Researcher: The target is a DUF302 domain-containing protein from Thermococcus, or possibly one domain of it: MEDMMKQMVKGVKSKHGFEETLERIKKKVDELGWSVIGEYDFTEKLGIRFAIVEICNKEFAKKALEKPENRWISAMMPCKFSIIEMPDGVYVFGMNMGLFAKIVPGELGELLSEVAKVDEELINSVL

The starting design is a 63-residue minibinder: SKTLREQARELLEPPAKTKDGKAAVRAFFALMELVSDWAKENGVEVSVEDVVDFFREIVKELQ

Predicted structure:
Amino acid sequence: MEDMMKQMVKGVKSKHGFEETLERIKKKVDELGWSVIGEYDFTEKLGIRFAIVEICNKEFAKKALEKPENRWISAMMPCKFSIIEMPDGVYVFGMNMGLFAKIVPGELGELLSEVAKVDEELINSVL
Amino acid sequence: SKTLREQARELLEPPAKTKDGKAAVRAFFALMELVSDWAKENGVEVSVEDVVDFFREIVKELQ
């Protein structure tokens, strides 16, 4: 169970340091036509280089929330990515939205598949 | 006693009919727990992709 739960998260090791990784992620969000709507840096509070970036696309958000029966998905919005220092370098972590896309039926599942493609391009931009 | 597949079908039958996304996610996590317990008892390693594939196969059969 625990090992499977870890697979619900995608992570990559960045080629870059913490600050450059963060800047590359924010730049890639803009390039993909999405917006950074939140950014939080916990380094001083926790003593670990750690930031969170929240991203949104209004068209995707409107479609996801259009039908009331789909609005439970709001618990997973906005998409967020953590940039965090591990013992061996800087990592970017995000939810494995591709798994949810495969199990959620109908139009919402199709939309999550498109979100998963954006998420993957974003997380891979720091390789 | 019931096989893993029989238990999975019982678990997934209600949500397979509704196409309710929230129910599908809830059922998927329940299936993960079921398969995880089975894997531990049988000394087998199982990935989340294996569970996703199993979920999709069973749901397709029930529809």

How does it sit on the target?

Modeller: Structures and binding effects alike come from computation here, not from measurement. The binder presents its second and third helices to a mostly hydrophobic surface. On helix 2, Lys22 lies against target Trp72, Val25 meets Trp72, Phe100 and Ile103, Phe28 touches Ile103, and Phe29 touches Met5 and Phe100. Further along, binder Met32, Glu33 and Ser36 gather around target Met1, with Met32 also reaching Met4.

Binder Val46, in the following loop, and Val51 also cover target Met4. On helix 3, Val48 rests against target Gln7 and Leu99 and hydrogen bonds to Gln7 through its backbone. Binder Val52 leans on target Lys102, Phe55 leans on Ile103, and Arg56 hydrogen bonds to the backbone of Lys102.

Researcher: What does S47D do, in the loop before helix 3?

Modeller: It is predicted to be tolerated, with no real change in rank, so the starting design stays. Binder Ser47 only grazes target Gln7, and aspartate just grazes Gln7 and Met4. Binder Phe29 picks up target Met8, without evident benefit.

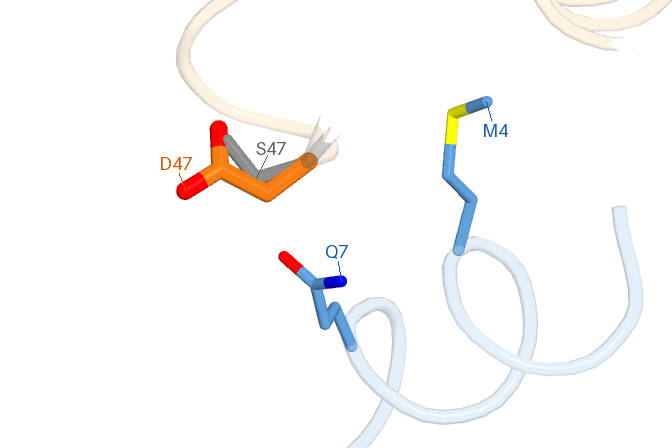
S47D near target Met4 and Gln7, with the old side chain in gray, the new one in orange and target residues in blue. Only one of the repeated predictions is pictured each time, with dashes for its possible hydrogen bonds; the discussion ignores those that don't recur across predictions.

Researcher: And F29M, on helix 2?

Modeller: That mutant ranks about level and is not kept. Methionine retains the contact with target Met5 but loses Phe100, while binder Met32 gains target Met8 and Ser36 gains Met4. The new packing may offset the loss of the aromatic ring.

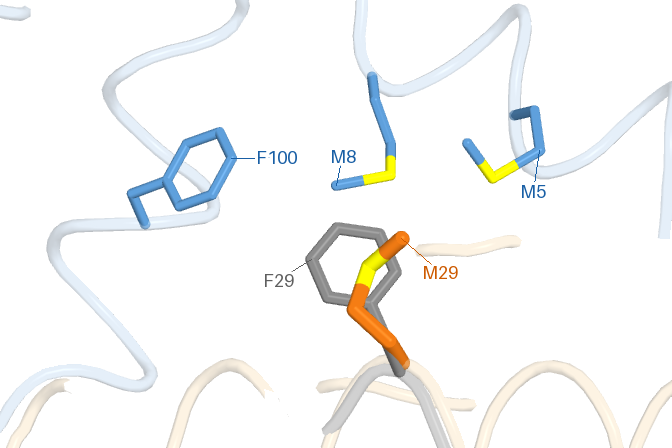
F29M with target Met5, Met8 and Phe100.

Researcher: What about E33P, further along that helix?

Modeller: It is predicted to bind better and becomes the current lead. Proline lies against target Met1, as glutamate does. Elsewhere, binder Phe29 moves from target Met5 to Met8, and binder Val52 gains Ile103. A nonpolar ring may suit the methionine better than a carboxylate does. Proline also lacks the backbone NH that helices use for hydrogen bonding, so it might adjust the helix and how it seats.

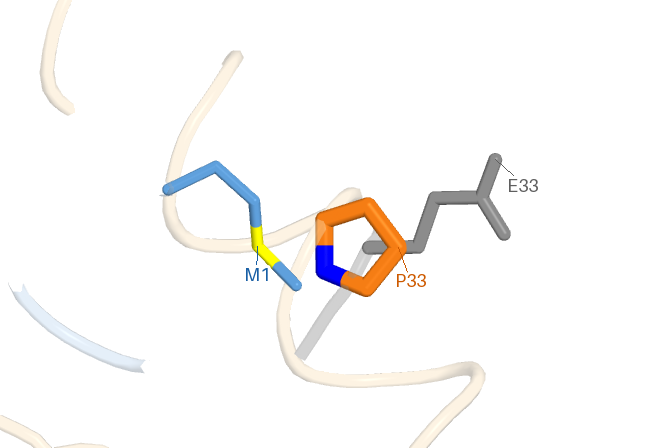
E33P beside target Met1.

Researcher: How does R26E+S47D+V48I compare with that lead?

Modeller: It ranks higher, and all three changes are carried forward. Binder Ile48 keeps valine's packing on target Gln7 and Leu99 and the backbone hydrogen bond, and adds Met4 and Met8. Binder Val46 lets go of Met4, and Val52 of Ile103. Position 26 has no lasting target contact with either side chain, and Asp47 remains peripheral. An extra carbon filling space between the methionines is a plausible explanation, but this mutant does not isolate it.

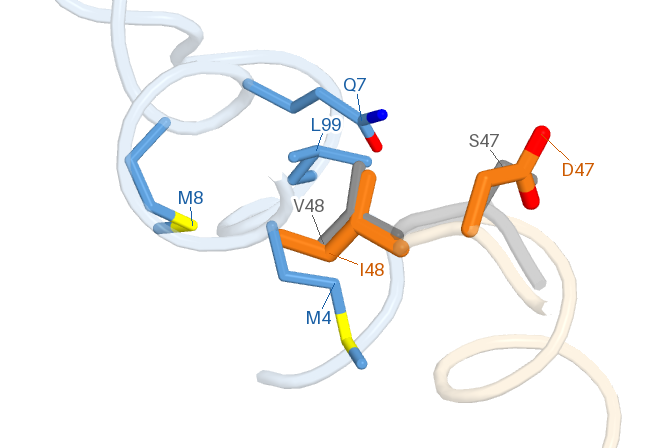
V48I and S47D with target Met4, Gln7, Met8 and Leu99.

Researcher: What happens with K22W+I48W, one change on each contacting helix?

Modeller: The mutant is expected to be a much weaker binder and is dropped. It cannot be placed reliably on the target, so its new contacts are unknown. In the lead, binder Lys22 lies on target Trp72, and Ile48 sits among Met4, Gln7, Met8 and Leu99. An indole may be too bulky for that site, although either tryptophan could be responsible.

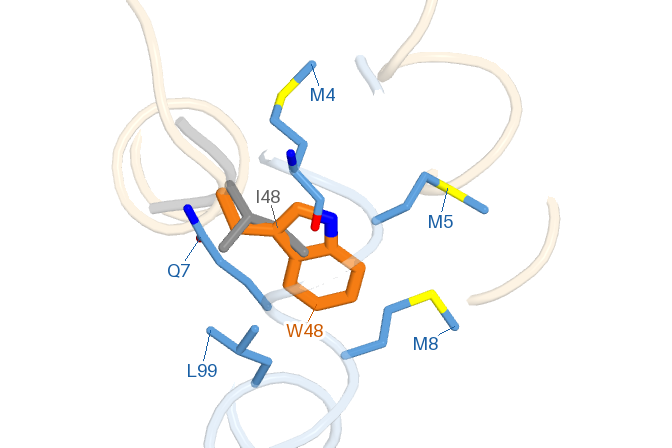
I48W with target Met4, Met5, Gln7, Met8 and Leu99.

Researcher: And E49Y by itself, near the start of helix 3?

Modeller: It ranks far lower, leaving the lead unchanged. Binder Glu49 forms a salt bridge with target Lys102 in the lead, which a neutral tyrosine cannot do. Losing that pairing may matter in this setting, but the mutant's binding position is too uncertain to show what the tyrosine does instead.

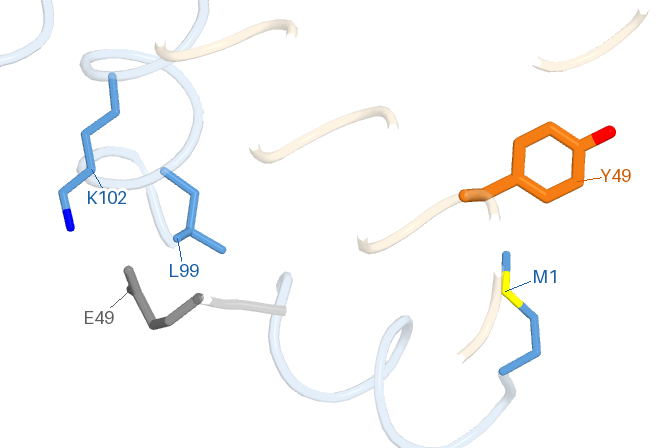
E49Y, with the mutant laid onto the earlier design's pose, near target Met1, Leu99 and Lys102.

Researcher: What do the predictions say about F28T+P33L+F55M?

Modeller: The combination is predicted to be very damaging and is set aside. Binder Thr28 and Met55 still touch target Ile103, and Leu33 still touches Met1. Binder Val46 even regains Met4, and Val52 regains Ile103. The contacts alone therefore don't explain the drop. Two large rings are removed, which may loosen the cover over Ile103 or the binder's own core, but the proline goes too.

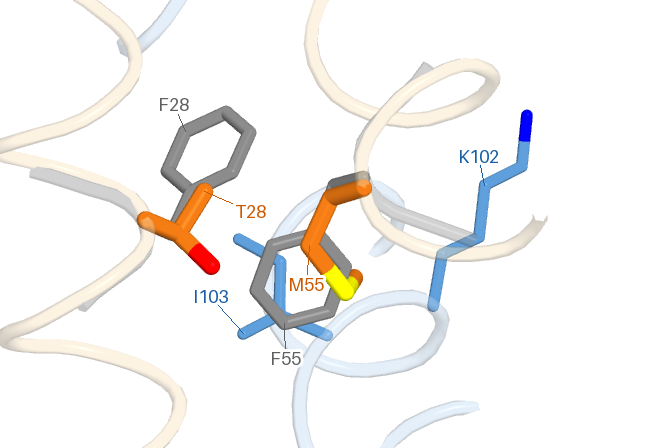
F28T and F55M with target Lys102 and Ile103.

Researcher: How does K22R+I48L fare?

Modeller: It is predicted to bind about as well, so the lead stands. Binder Arg22 lies on target Trp72 as lysine does, and both offer a long chain with a positive tip, which suits an aromatic face. Binder Leu48 keeps target Gln7, Met8, Leu99 and the backbone hydrogen bond, losing only Met4.

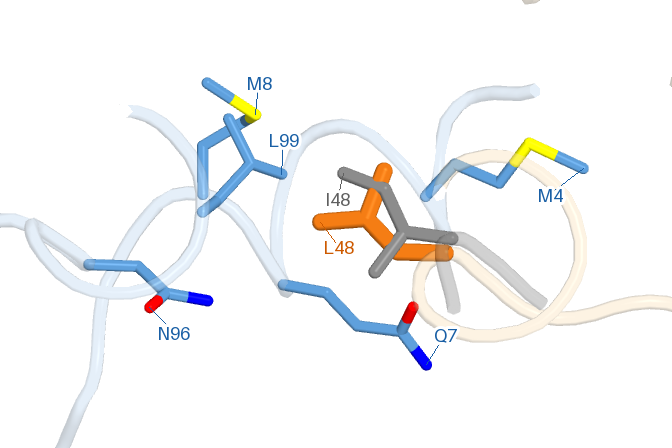
I48L with target Met4, Gln7, Met8, Asn96 and Leu99.

Researcher: What about E45D, in the loop between helices 2 and 3?

Modeller: The ranking hardly moves, and Glu45 stays. Neither acid makes a persistent contact with the target, so shortening the side chain while keeping its charge alters little.

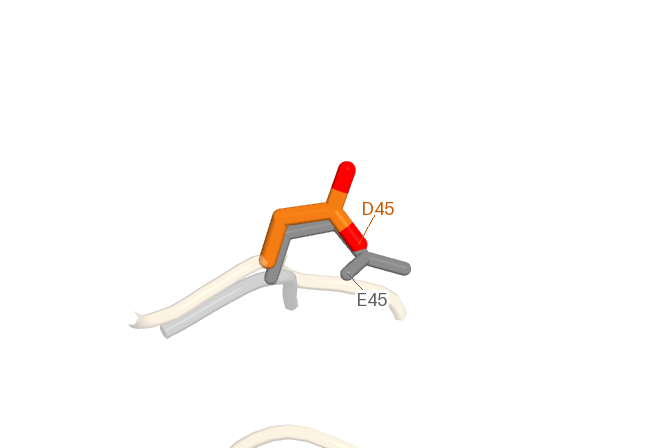
E45D, with no target residue close enough to be drawn.

Researcher: And F29M+F55W+R56D, across both helices?

Modeller: That mutant is predicted to bind much worse and is discarded. Binder Met29 keeps target Met8 and trades Phe100 for Met5, Met32 gains Met8, and Trp55 still meets Ile103. Binder Asp56 loses arginine's hydrogen bond to the backbone of target Lys102, understandably, as a carboxylate cannot donate to a carbonyl. Since F29M alone is neutral in the starting design, suspicion falls on the other two changes.

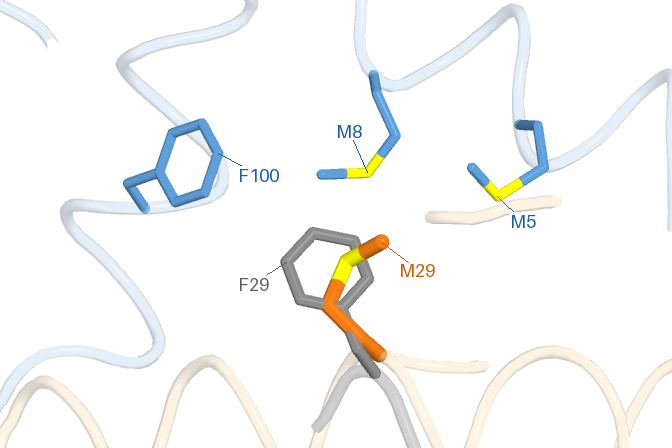
F29M with target Met5, Met8 and Phe100.

Researcher: What comes of I48M+E49Q+F55T, all on helix 3?

Modeller: It ranks far worse, with no dependable binding position, and is not retained. The changes put a more flexible chain at the binder's contact with target Met4, Met8 and Leu99, remove the charge paired with Lys102, and shrink the side chain against Ile103. Any of these could contribute.

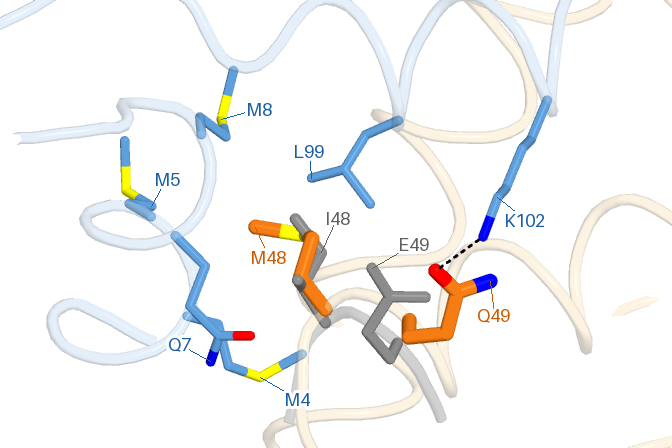
I48M and E49Q with target Met4, Met5, Gln7, Met8, Leu99 and Lys102.

Researcher: And E13A+F29M+E49Y, which touches all three helices?

Modeller: It is expected to be a far weaker binder, so the lead holds. Its placement is again unresolved. In the lead, binder Glu13 has no regular target contact, Phe29 meets target Met8 and Phe100, and Glu49 pairs with Lys102. E49Y alone gives a similar result on this lead, making it the likeliest cause.

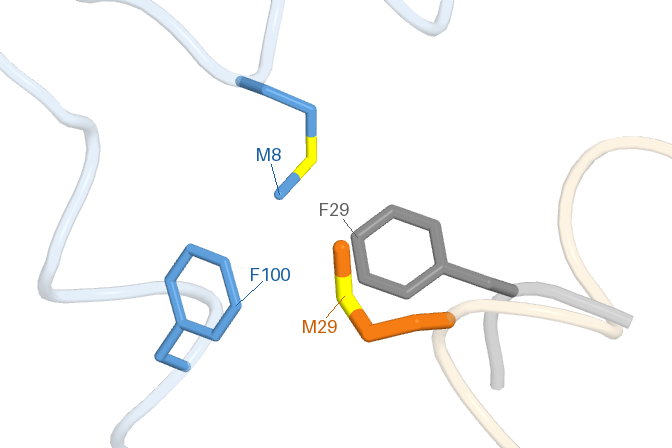
F29M, with the mutant laid onto the earlier design's pose, beside target Met8 and Phe100.

Researcher: What does K19Y+I48L do, with position 19 in the loop before helix 2?

Modeller: It is predicted to be tolerated, but with no gain it is not adopted. Binder Tyr19 settles against target Pro105, which lysine only brushes, while Leu48 again loses Met4 and keeps the rest. Aromatic rings often pack well on proline, but this added contact brings no net advantage.

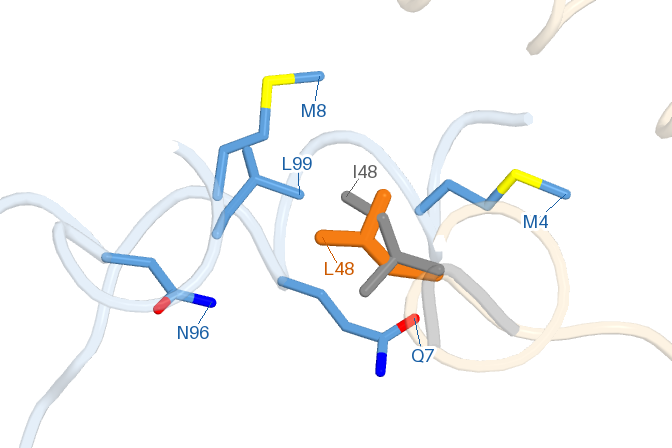
I48L with target Met4, Gln7, Met8, Asn96 and Leu99.

Researcher: How about A24K+I48F?

Modeller: It ranks much lower and goes no further. The model finds no convincing arrangement for the complex. In the lead, binder Ala24 on helix 2 sits just at the edge of target Ile103 and Pro105, where a long, charged lysine may fit poorly. Phenylalanine at binder position 48 could crowd target Met4, Met8 and Leu99. That echoes the tryptophan mutant, though neither ring is tested alone.

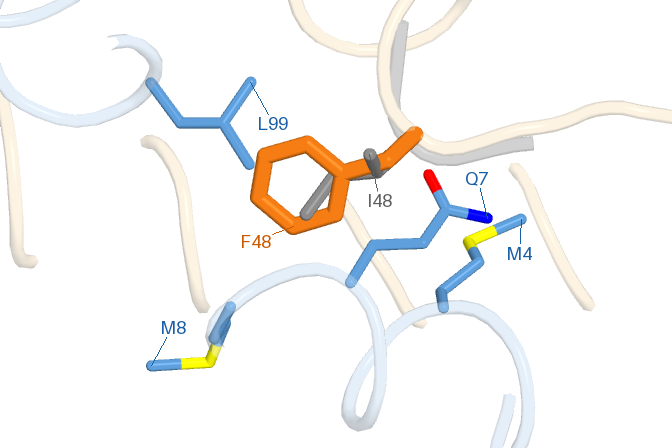
I48F with target Met4, Gln7, Met8 and Leu99.

Researcher: And K22R+A30K+I48L?

Modeller: Predicted binding is essentially unchanged, and so is the lead. Binder Arg22 stays on target Trp72, and position 30 on helix 2 makes no stable target contact as alanine or lysine. Here Leu48 keeps all of isoleucine's partners, including target Met4. Binder Pro33 slips off Met1 without apparent cost.

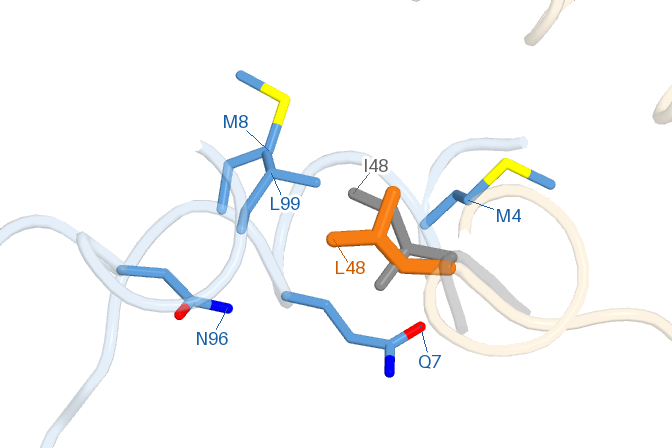
I48L with target Met4, Gln7, Met8, Asn96 and Leu99.

Researcher: What is the outcome for K19G+E49Y?

Modeller: The pair is predicted to be advantageous, and this mutant becomes the current lead. Binder Tyr49 gives up the salt bridge to target Lys102 and hydrogen bonds to Asn96. Binder Asp47 now packs against target Gln7 and hydrogen bonds to it. Gly19, like lysine, only skims target Pro105.

Researcher: Why does that differ from E49Y alone?

Modeller: The sequences differ only by K19G, so the tyrosine's effect seems to depend on its context. Glycine may let the loop relax and the binder settle differently, but the contacts at position 19 don't explain it, and K19G is not tested alone. The salt bridge is evidently dispensable in this design.

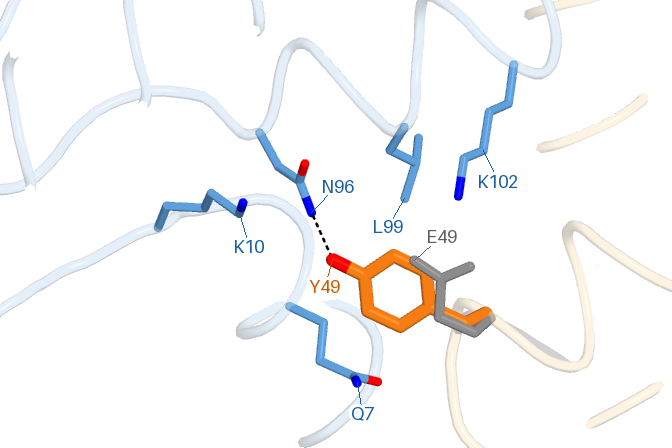
E49Y with target Gln7, Lys10, Asn96, Leu99 and Lys102.

Researcher: On that lead, what does D47F+I48L do?

Modeller: It is predicted to bind far worse and is rejected. Binder Phe47 loses aspartate's packing and hydrogen bond with target Gln7, and only skirts Gln7 and Met4. Leu48 loses Met4. Binder Tyr49 gains a hydrogen bond to the backbone of target Leu99 and packing on Lys102, which does not compensate. Leucine is tolerated in mutants of the previous lead, so the likelier problem is a large nonpolar ring where a small polar side chain faces glutamine.

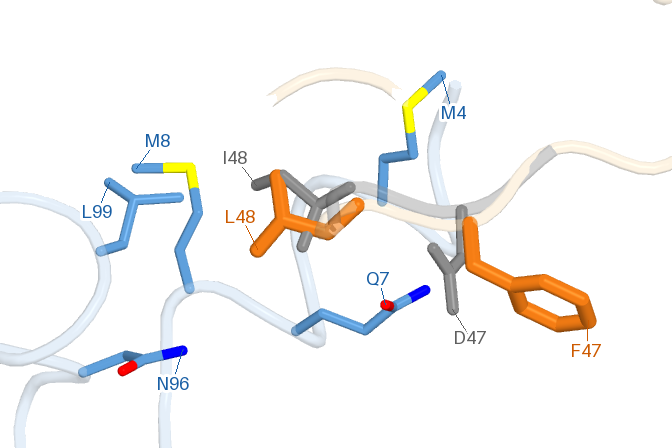
I48L and D47F with target Met4, Gln7, Met8, Asn96 and Leu99.

Researcher: And M32I+P33M+F55L?

Modeller: It ranks lower, so the lead is retained. Binder Ile32, shorter and branched, hardly reaches target Met1 and Met4, which methionine packs against. Met33 makes fuller contact with Met1 than proline does in this lead, and Leu55 still meets Ile103. Binder Phe28 gains target Met8, but Asp47 loses its hydrogen bond to Gln7. The shorter reach, the lost ring and the lost proline could each play a part.

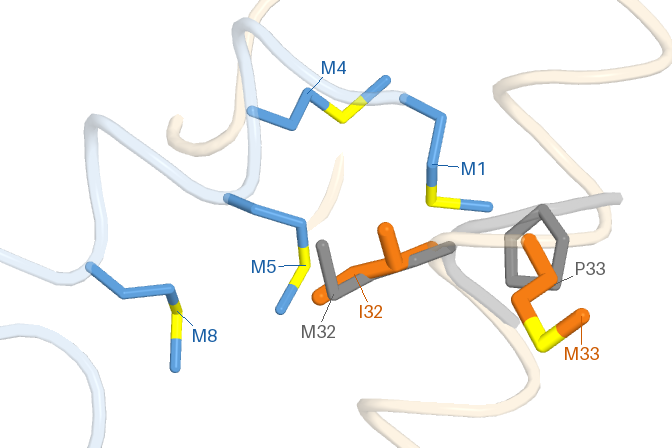
M32I and P33M with target Met1, Met4, Met5 and Met8.

Researcher: What about E13A alone, on helix 1?

Modeller: It ranks about the same and is not taken up. Neither glutamate nor alanine engages the target steadily, and both are comfortable in a helix.

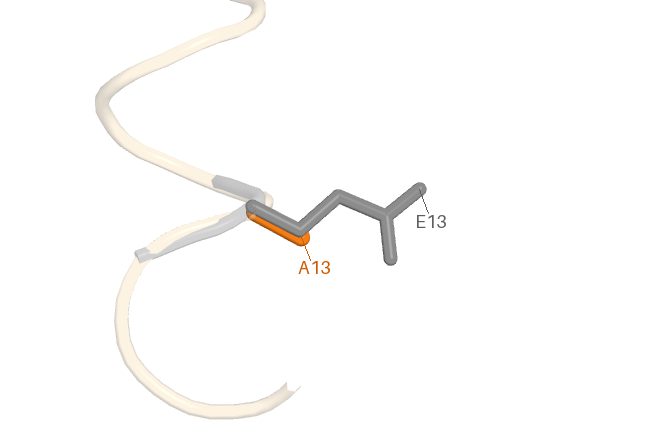
E13A, with no target residue close enough to be drawn.

Researcher: Which design is best overall?

Modeller: The one carrying K19G+R26E+E33P+S47D+V48I+E49Y. It is predicted to bind far better than the start, and its interface is modelled with confidence. Its sequence is: SKTLREQARELLEPPAKTGDGKAAVEAFFALMPLVSDWAKENGVEVDIYDVVDFFREIVKELQ

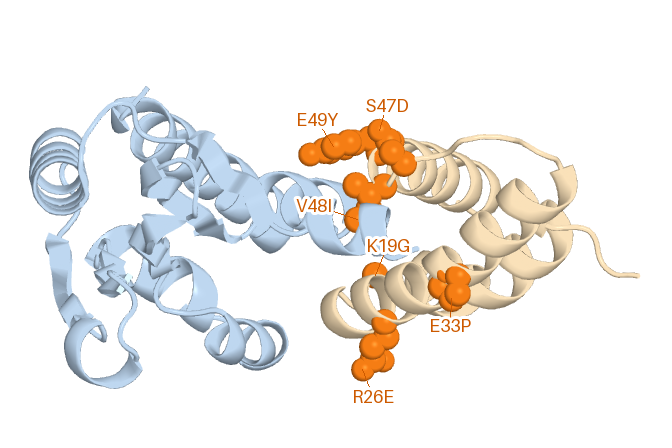
The whole final complex, with the target in pale blue, the binder in pale orange and side chains that differ from the start as orange spheres.

Researcher: So what does this target want from a binder?

Modeller: The predictions favor hydrophobic cover over two neighbouring patches. At target Met1, Met4, Met8 and Leu99, they favor a medium, branched side chain at binder position 48, isoleucine or leucine, with its backbone bonded to Gln7. Phe29, the long Met32, Val46 and Val51 complete that cover, and proline is preferred to glutamate at 33. At target Trp72, Phe100 and Ile103, they favor keeping binder Val25, Phe28 and Phe55, with lysine or arginine at 22 against the tryptophan.

Around the rim, the favored arrangement has binder Asp47 bonded to target Gln7, and Val52 and Arg56 against Lys102, the arginine bonding to its backbone. Binder Tyr49 reaches target Asn96, but is favored only together with Gly19. Without that glycine, Glu49 is preferred.

The predictions argue against aromatic rings at binder positions 47 and 48, an acid at 56, and replacing Phe55, though each of those warnings comes from mutants with several changes. The substitutions at 13, 30 and 45, away from the target, offer no predicted gain.